Q: What is the target, and where does the binder sit on it?

A: The target is a ferroxidase, possibly a single domain of the protein. The site combines a largely nonpolar helical surface with a neighboring loop. Every binding effect described here, like every structure, is computed rather than measured.

Q: The target sequence is: MPNFSEETLVNTLNEILEAELSGVVRYTHYSLMIAGPHRIPLVEFMKAQAVESLDHAQQVGEILTGFGGHPSTKIATVEETYEHGIGKILQESVDHERHAIGLYQNLLSLVEGHSVFLEEFSRNQISTEEQHQLELQKMLRDFG

The starting design, a 77-residue minibinder, is: SKDEEEKAKLKAEIGKLMLELAKKNAEVQEEGDSPENVKKRAEYLKYIIAAAKALTGDPSIDELKELIKESKEVLAQ

Predicted structure:
Amino acid sequence: MPNFSEETLVNTLNEILEAELSGVVRYTHYSLMIAGPHRIPLVEFMKAQAVESLDHAQQVGEILTGFGGHPSTKIATVEETYEHGIGKILQESVDHERHAIGLYQNLLSLVEGHSVFLEEFSRNQISTEEQHQLELQKMLRDFG
Amino acid sequence: SKDEEEKAKLKAEIGKLMLELAKKNAEVQEEGDSPENVKKRAEYLKYIIAAAKALTGDPSIDELKELIKESKEVLAQ
Repeated sequence: MPNFSEETLVNTLNEILEAELSGVVRYTHYSLMIAGPHRIPLVEFMKAQAVESLDHAQQVGEILTGFGGHPSTKIATVEETYEHGIGKILQESVDHERHAIGLYQNLLSLVEGHSVFLEEFSRNQISTEEQHQLELQKMLRDFG
Repeated sequence: SKDEEEKAKLKAEIGKLMLELAKKNAEVQEEGDSPENVKKRAEYLKYIIAAAKALTGDPSIDELKELIKESKEVLAQ
């Protein structure tokens, strides 16, 4: 028996869904903004992140509808800074990934000890996002 | 090539439309969750996702033009 309300679970999952949808917009936009001698590998990285964000949004949506929730149609805020520098784009990406990790950590805290499936899902997503953050930090060092 | 240049222009336009759709989605969020607002946000979201898929994939010029047309129609409502 879960020790959490389904309402709280659905709300937590929808916050994640909204953030992942903002990641789709954010990373797609960055793939269009990047210029200069490092363009091709960075554009491919950003496109891959956008595709992955959409995949994560779909997974979260499937989970929350499985608990009878309704998937949010909202997108978390994406600030348009008009900053085209690679360093700034990478820093904004790091900040986004940190926020996403925090949301998945909230999910894990809610479900830990109550659902093997949701624990495994949460931990896998945290691991994936931490690996993205590490890769972004390496890119920041290369361009910084 | 001329085709690659045209694709680049169309993708830039879709990128601008994607951000406009995202802004509209956010504006409706501030208005609350009436059935009408949820429907508006869902429609904006549909075209945001279509734009992102087009920009991360390999669309034809015709697909890009159709998406631009549809996105502009949604924004005009």

How do they meet?

A: The binder uses its first two helices. Its M18, L19, A52, L55 and T56 cover a target patch formed by V25, T28, H29, L32, K47 and V51, while its I49 and K53 rest on target L54. Binder N25, Q29, D33, R41, A42, L45 and I48 gather around the target loop from T73 to I75.

Q: What does K11→E do, in the binder's first helix?

A: Computed binding goes up. The lysine sits near the target's K47, putting like charges close together. The glutamate only grazes target L32 and forms no salt bridge, so the gain probably comes from relieving repulsion. This becomes the working design.

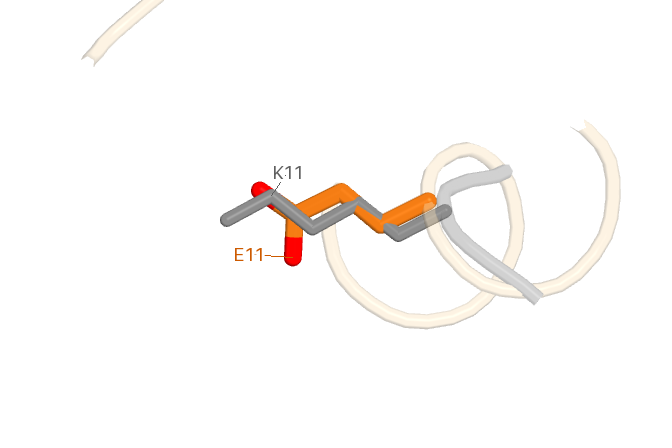
Binder mutation K11→E, with the old side chain in gray and the new one in orange; target residues, blue in these close-ups, are too distant to appear here. Dashes in these pictures mark polar contacts in a single prediction; the text counts only contacts that most of the models share.

Q: How does I48→Y fare, in the second helix?

A: It is strongly disfavored by the calculation. The isoleucine packs against target I75. Tyrosine keeps that contact, reaches L21, V24 and V25, and hydrogen-bonds to the backbone of L21 and V25. Elsewhere, binder M18 and L19 both leave target H29, and the salt bridge from binder D33 to target K74 breaks. New contacts appear, including a salt bridge from binder K23 to target E80, but the large ring seems to push the binder out of its original fit. I48 stays.

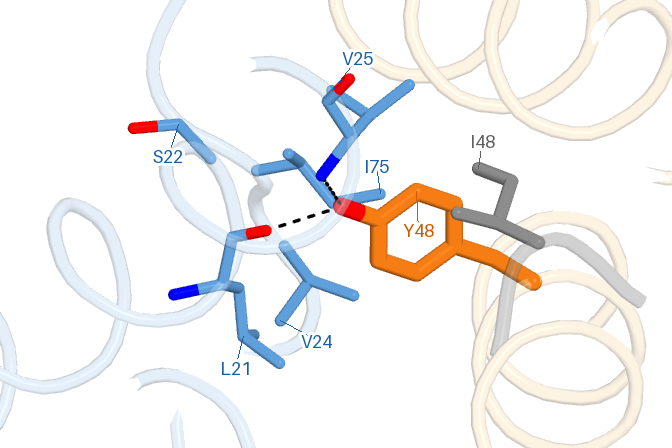
Binder I48→Y with target L21, V24, V25 and I75.

Q: And A52→N, one helical turn along?

A: Computed binding goes down sharply. The alanine's methyl group lies against target T28, whereas asparagine lies against V24. Binder M18 loses H29, L45 loses T73 and I48 loses I75. The amide finds no hydrogen-bond partner on the target, and it is probably both too large and too polar for this spot. The working design keeps its alanine.

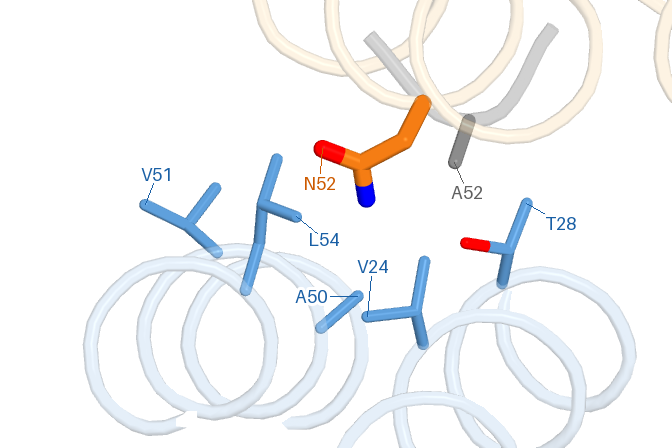
Binder A52→N with target V24, T28, A50, V51 and L54.

Q: What happens with L55→H, near the end of the second helix?

A: The calculation disfavors it by a wide margin. Leucine packs on target T28 and L32. Histidine retains both, touches K47 and adds a hydrogen bond to S31, but binder A52 comes away from T28 and M18 from H29. A polar ring may be a poor substitute for leucine's nonpolar branch, even with a bonding partner at hand. The mutation is dropped.

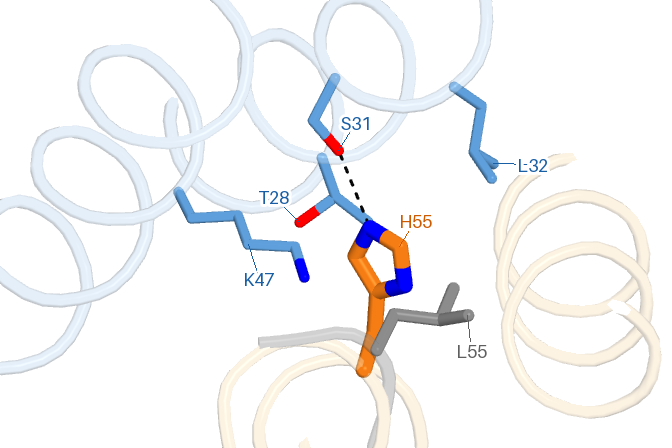
Binder L55→H with target T28, S31, L32 and K47.

Q: What about D3→E/R41→T, with a mutation in each of the first two helices?

A: The pair is favored by the calculation. Binder position 3 has no lasting contact with the target as either residue. R41 hydrogen-bonds to target T73 but also lies against the positively charged K74. Threonine keeps a hydrogen bond to T73 and packs on it, without the opposing charge. Less repulsion is a plausible explanation, although the two mutations come together and neither can be credited alone. Both enter the working design.

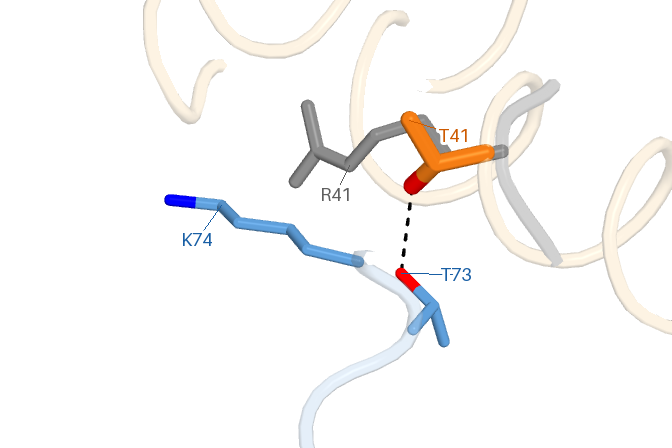
Binder R41→T with target T73 and K74.

Q: How does M18→F/L45→Y compare with that working design?

A: Computed binding goes down a long way. Binder M18 spans target V25, T28 and H29, and phenylalanine holds only V25 and T28. Binder L45 touches L21, T73 and I75, and tyrosine holds only L21. Binder N25 also loses its packing on I75 and its hydrogen bonds to the target loop's backbone. Rigid rings may fit less well than the aliphatic chains they replace, though the loss cannot be divided between them. Neither is kept.

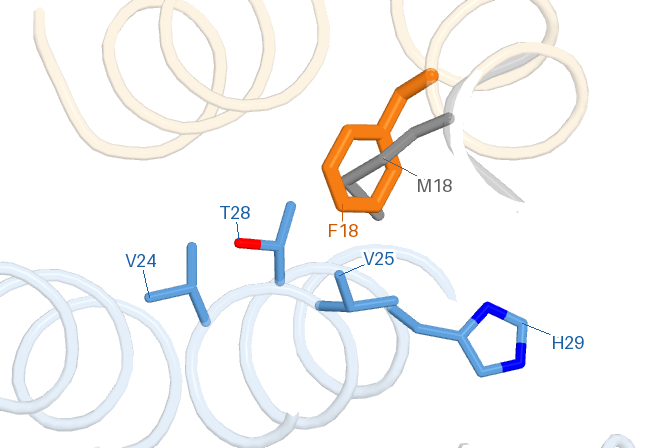
Binder M18→F with target V24, V25, T28 and H29.

Q: What is the result for Q29→N/I49→Q?

A: This combination is heavily disfavored by the calculation. Binder Q29 packs on target K74 and reaches the backbone of I75. The shorter asparagine still lies on K74 but hydrogen-bonds to that residue instead of I75. At binder position 49, glutamine keeps the contact with target L54 while placing a polar group beside a nonpolar side chain, and binder A52 loses T28. Either the lost backbone bond or the added polarity could be responsible. Q29 and I49 remain.

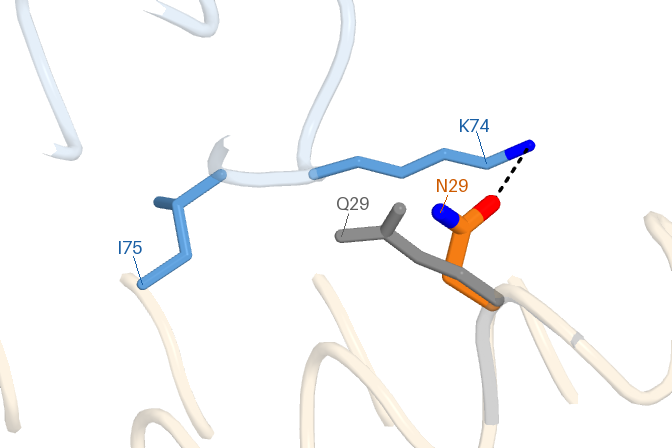
Binder Q29→N with target K74 and I75.

Q: And L19→A, in the first helix?

A: Computed binding goes down. The leucine rests against target H29, while alanine makes no persistent contact. Nothing else changes in the contacts, which suggests that covering this histidine is useful in itself. The leucine is retained.

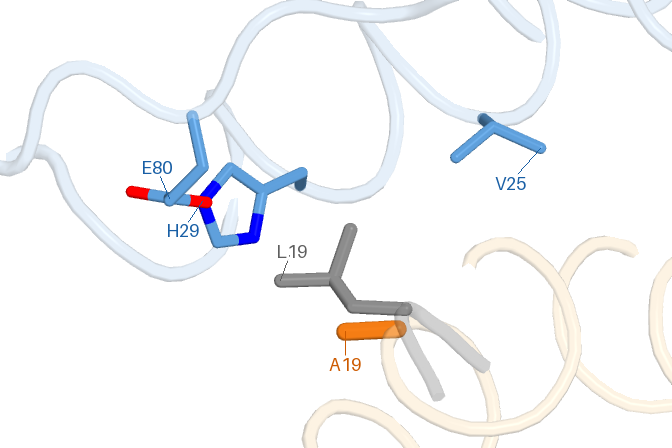
Binder L19→A with target V25, H29 and E80.

Q: What comes of A52→G/L55→F?

A: There is a large drop in computed binding. Glycine gives up the alanine's contact with target T28 and only brushes V24. Phenylalanine keeps T28 but loses L32. Binder M18 also leaves H29, and T56 leaves K47. Glycine tends to destabilize helices, and a flat ring packs differently from leucine, so either could contribute. The pair is discarded.

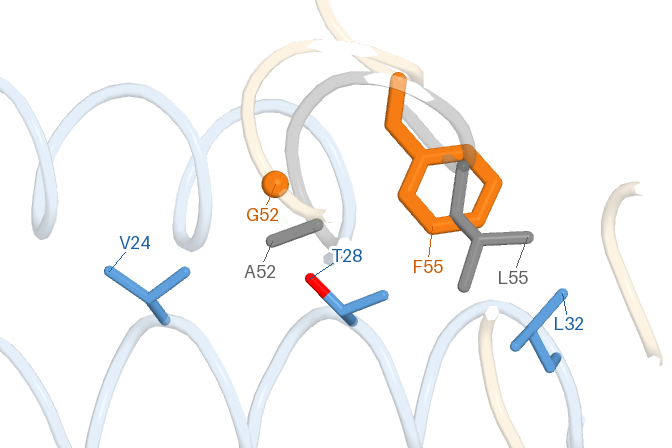
Binder A52→G/L55→F with target V24, T28 and L32.

Q: Does the charge reversal E20→K change anything?

A: Computed binding is essentially unchanged. Neither side chain holds a contact with the target, so the charge at this first-helix position appears to matter little. The working design keeps E20.

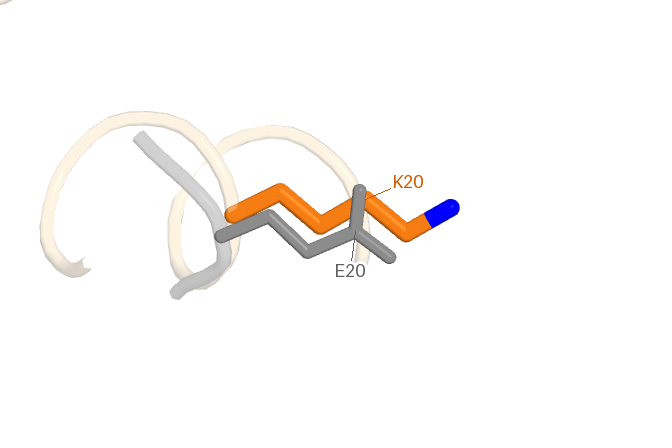
Binder E20→K, with no target residue near enough to be drawn.

Q: What does A26→N do, farther along the same helix?

A: Computed binding goes up. The alanine has no steady contact, whereas asparagine hydrogen-bonds to the backbone of target I75, joining binder N25 and Q29. A loop often leaves backbone groups available, and an amide is well suited to pairing with them. Binder L45 and I48 stop packing on I75, but the new bond seems to outweigh that loss. N26 is carried forward.

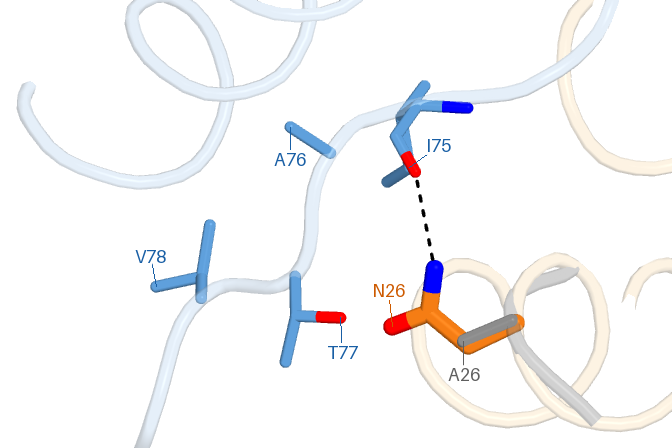
Binder A26→N with target I75, A76, T77 and V78.

Q: With that in place, how does M18→S/A22→L fare?

A: The calculation strongly disfavors it. Serine barely reaches target V25, abandoning the methionine's spread across V25, T28 and H29. Binder A22 by now rests on V25, and leucine extends from there to I75 and V78. Binder L45 regains I75, but A52 loses T28. Uncovering the helical patch could explain the drop, as could crowding at position 22. Both mutations are set aside.

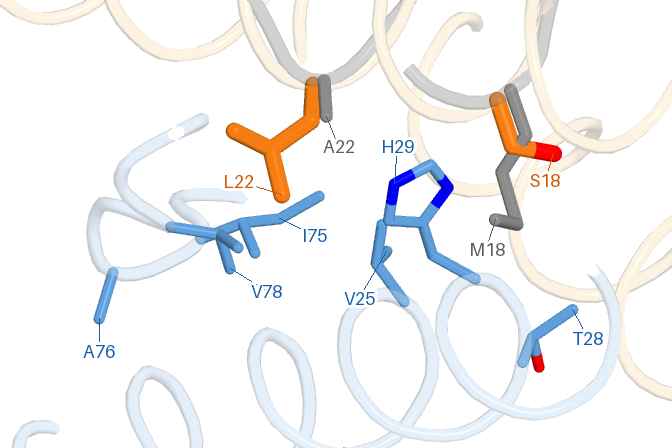
Binder M18→S/A22→L with target V25, T28, H29, I75 and V78.

Q: What about L55→R?

A: Computed binding goes down steeply. Arginine keeps the leucine's contacts with target T28 and L32 and hydrogen-bonds to S31, but it brings a positive charge close to K47. Binder A52 again loses T28. Repulsion may add to the cost, although histidine's similar result suggests a broader problem with polar groups here. L55 stays.

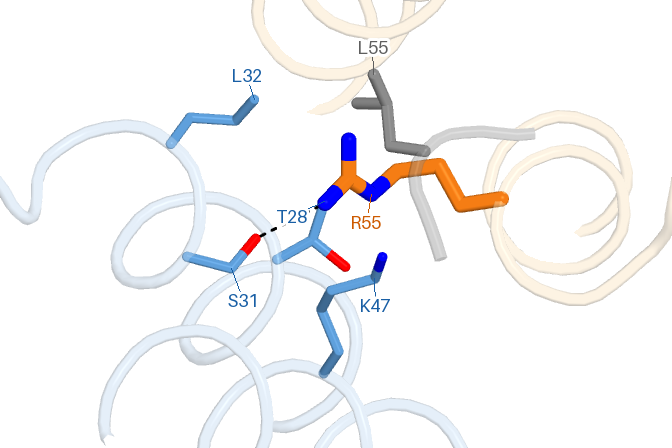
Binder L55→R with target T28, S31, L32 and K47.

Q: And L55→N?

A: It too is strongly disfavored by the calculation. Asparagine is uncharged and close to leucine in size, and it also touches target T28 and L32 and bonds to S31. Binder A52 loses T28 and M18 loses H29. Neither bulk nor charge alone can therefore explain all the polar replacements. The likelier reading is that this spot needs a nonpolar side chain that lets its neighbors stay seated. Leucine remains.

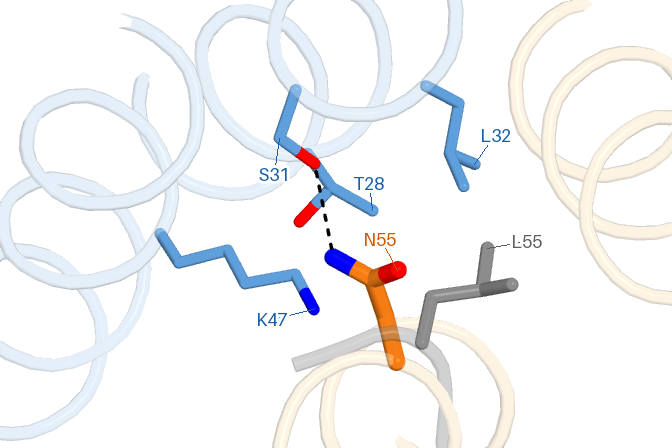
Binder L55→N with target T28, S31, L32 and K47.

Q: What happens with L19→Y/A22→W?

A: Computed binding goes down markedly. Tyrosine preserves the leucine's contact with target H29, and tryptophan reaches beyond V25 to I75, T77 and V78. Binder L45 and I48 regain I75, but N25 and N26 lose their hydrogen bonds to its backbone, and M18 leaves H29. The tryptophan may wedge the loop away from those amides, though its effect is not separated from the tyrosine's. Neither is adopted.

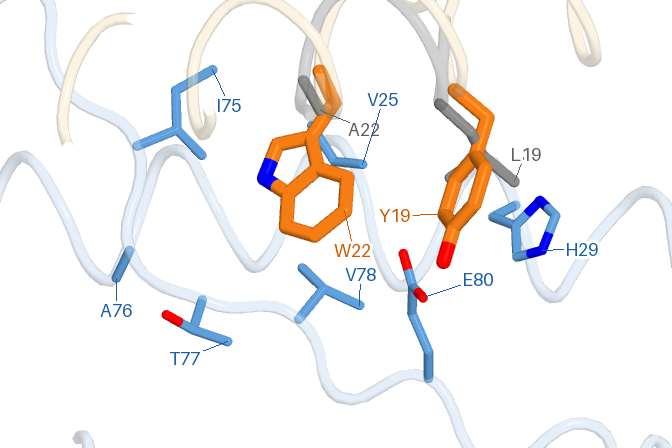
Binder L19→Y/A22→W with target V25, H29, I75, T77 and V78.

Q: How does I49→L fare?

A: The calculation rates it about level with the working design. Both side chains pack on target L54, and they match in size and nonpolar character, so the exact branching seems unimportant. I49 is kept.

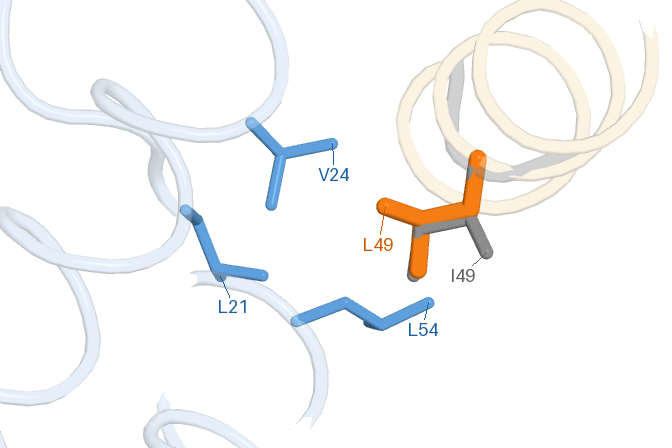
Binder I49→L with target L21, V24 and L54.

Q: And T41→L?

A: Computed binding hardly moves. Leucine gives up the threonine's hydrogen bond and packing with target T73 and lies against K74 instead. That bond is apparently replaceable. Both residues are uncharged, which fits the idea that the original arginine's charge is a liability. T41 stays.

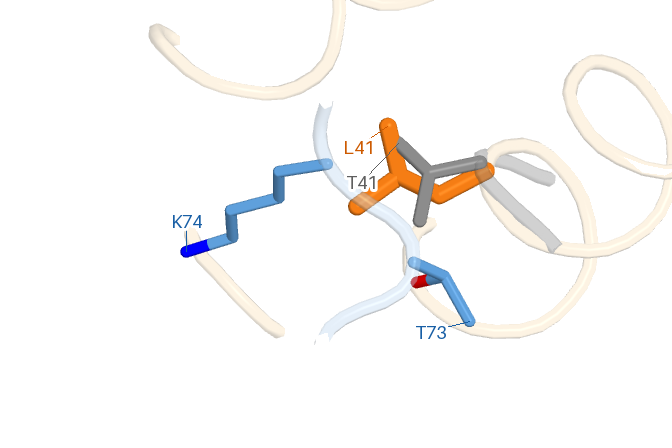
Binder T41→L with target T73 and K74.

Q: What does A52→L do?

A: It is disfavored by the calculation. Leucine trades the alanine's contact with target T28 for V24, A50, V51 and L54. Binder L45 regains I75, and the backbone of L55 bonds to K47, but M18 loses H29, K53 loses L54 and L55 loses T28. The penalty is milder than asparagine's on an earlier working design, perhaps because leucine is nonpolar, yet both seem too large to preserve the fit. A52 remains.

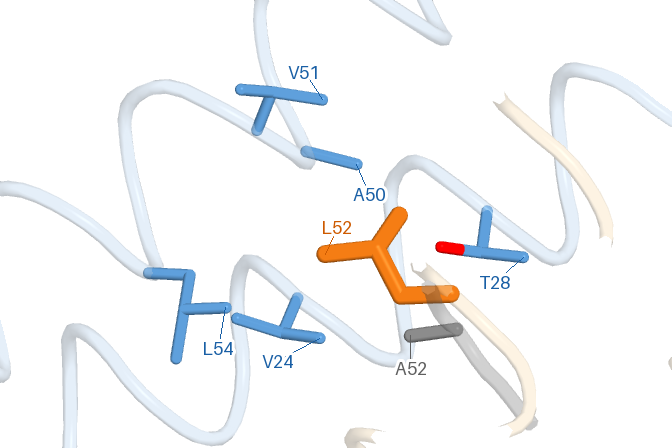
Binder A52→L with target V24, T28, A50, V51 and L54.

Q: Which design comes out best overall?

A: The one carrying D3→E/K11→E/A26→N/R41→T. Its computed binding is far above that of the starting design, and its interface is predicted with confidence, though whether it really binds is unknown.

Its sequence is: SKEEEEKAKLEAEIGKLMLELAKKNNEVQEEGDSPENVKKTAEYLKYIIAAAKALTGDPSIDELKELIKESKEVLAQ

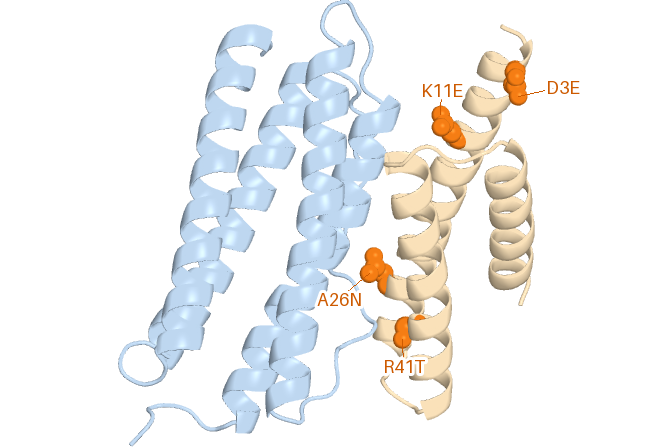
The final complex, with the target in pale blue, the binder in pale orange and the side chains that differ from the start as orange spheres.

Q: What does this target want from a binder?

A: On the target's helical patch, the predictions favor closely fitting aliphatic side chains: binder M18 across V25, T28 and H29, L19 on H29, and L55 on T28 and L32. Binder position 49 takes either isoleucine or leucine against target L54. Alanine is preferred at 52 and probably at 22, although the evidence for 22, as for 18, comes only from paired mutations.

At the target loop, they favor amides at binder positions 25, 26 and 29 that reach the backbone around I75. The best design also keeps binder D33 paired with target K74, and an uncharged residue at 41.

They argue against positive charge near target K47 and probably K74, polar replacements for binder L55, and extra bulk at 48 or 52. Added contacts tend to lower computed binding when they come at the cost of the packing on target T28 and H29.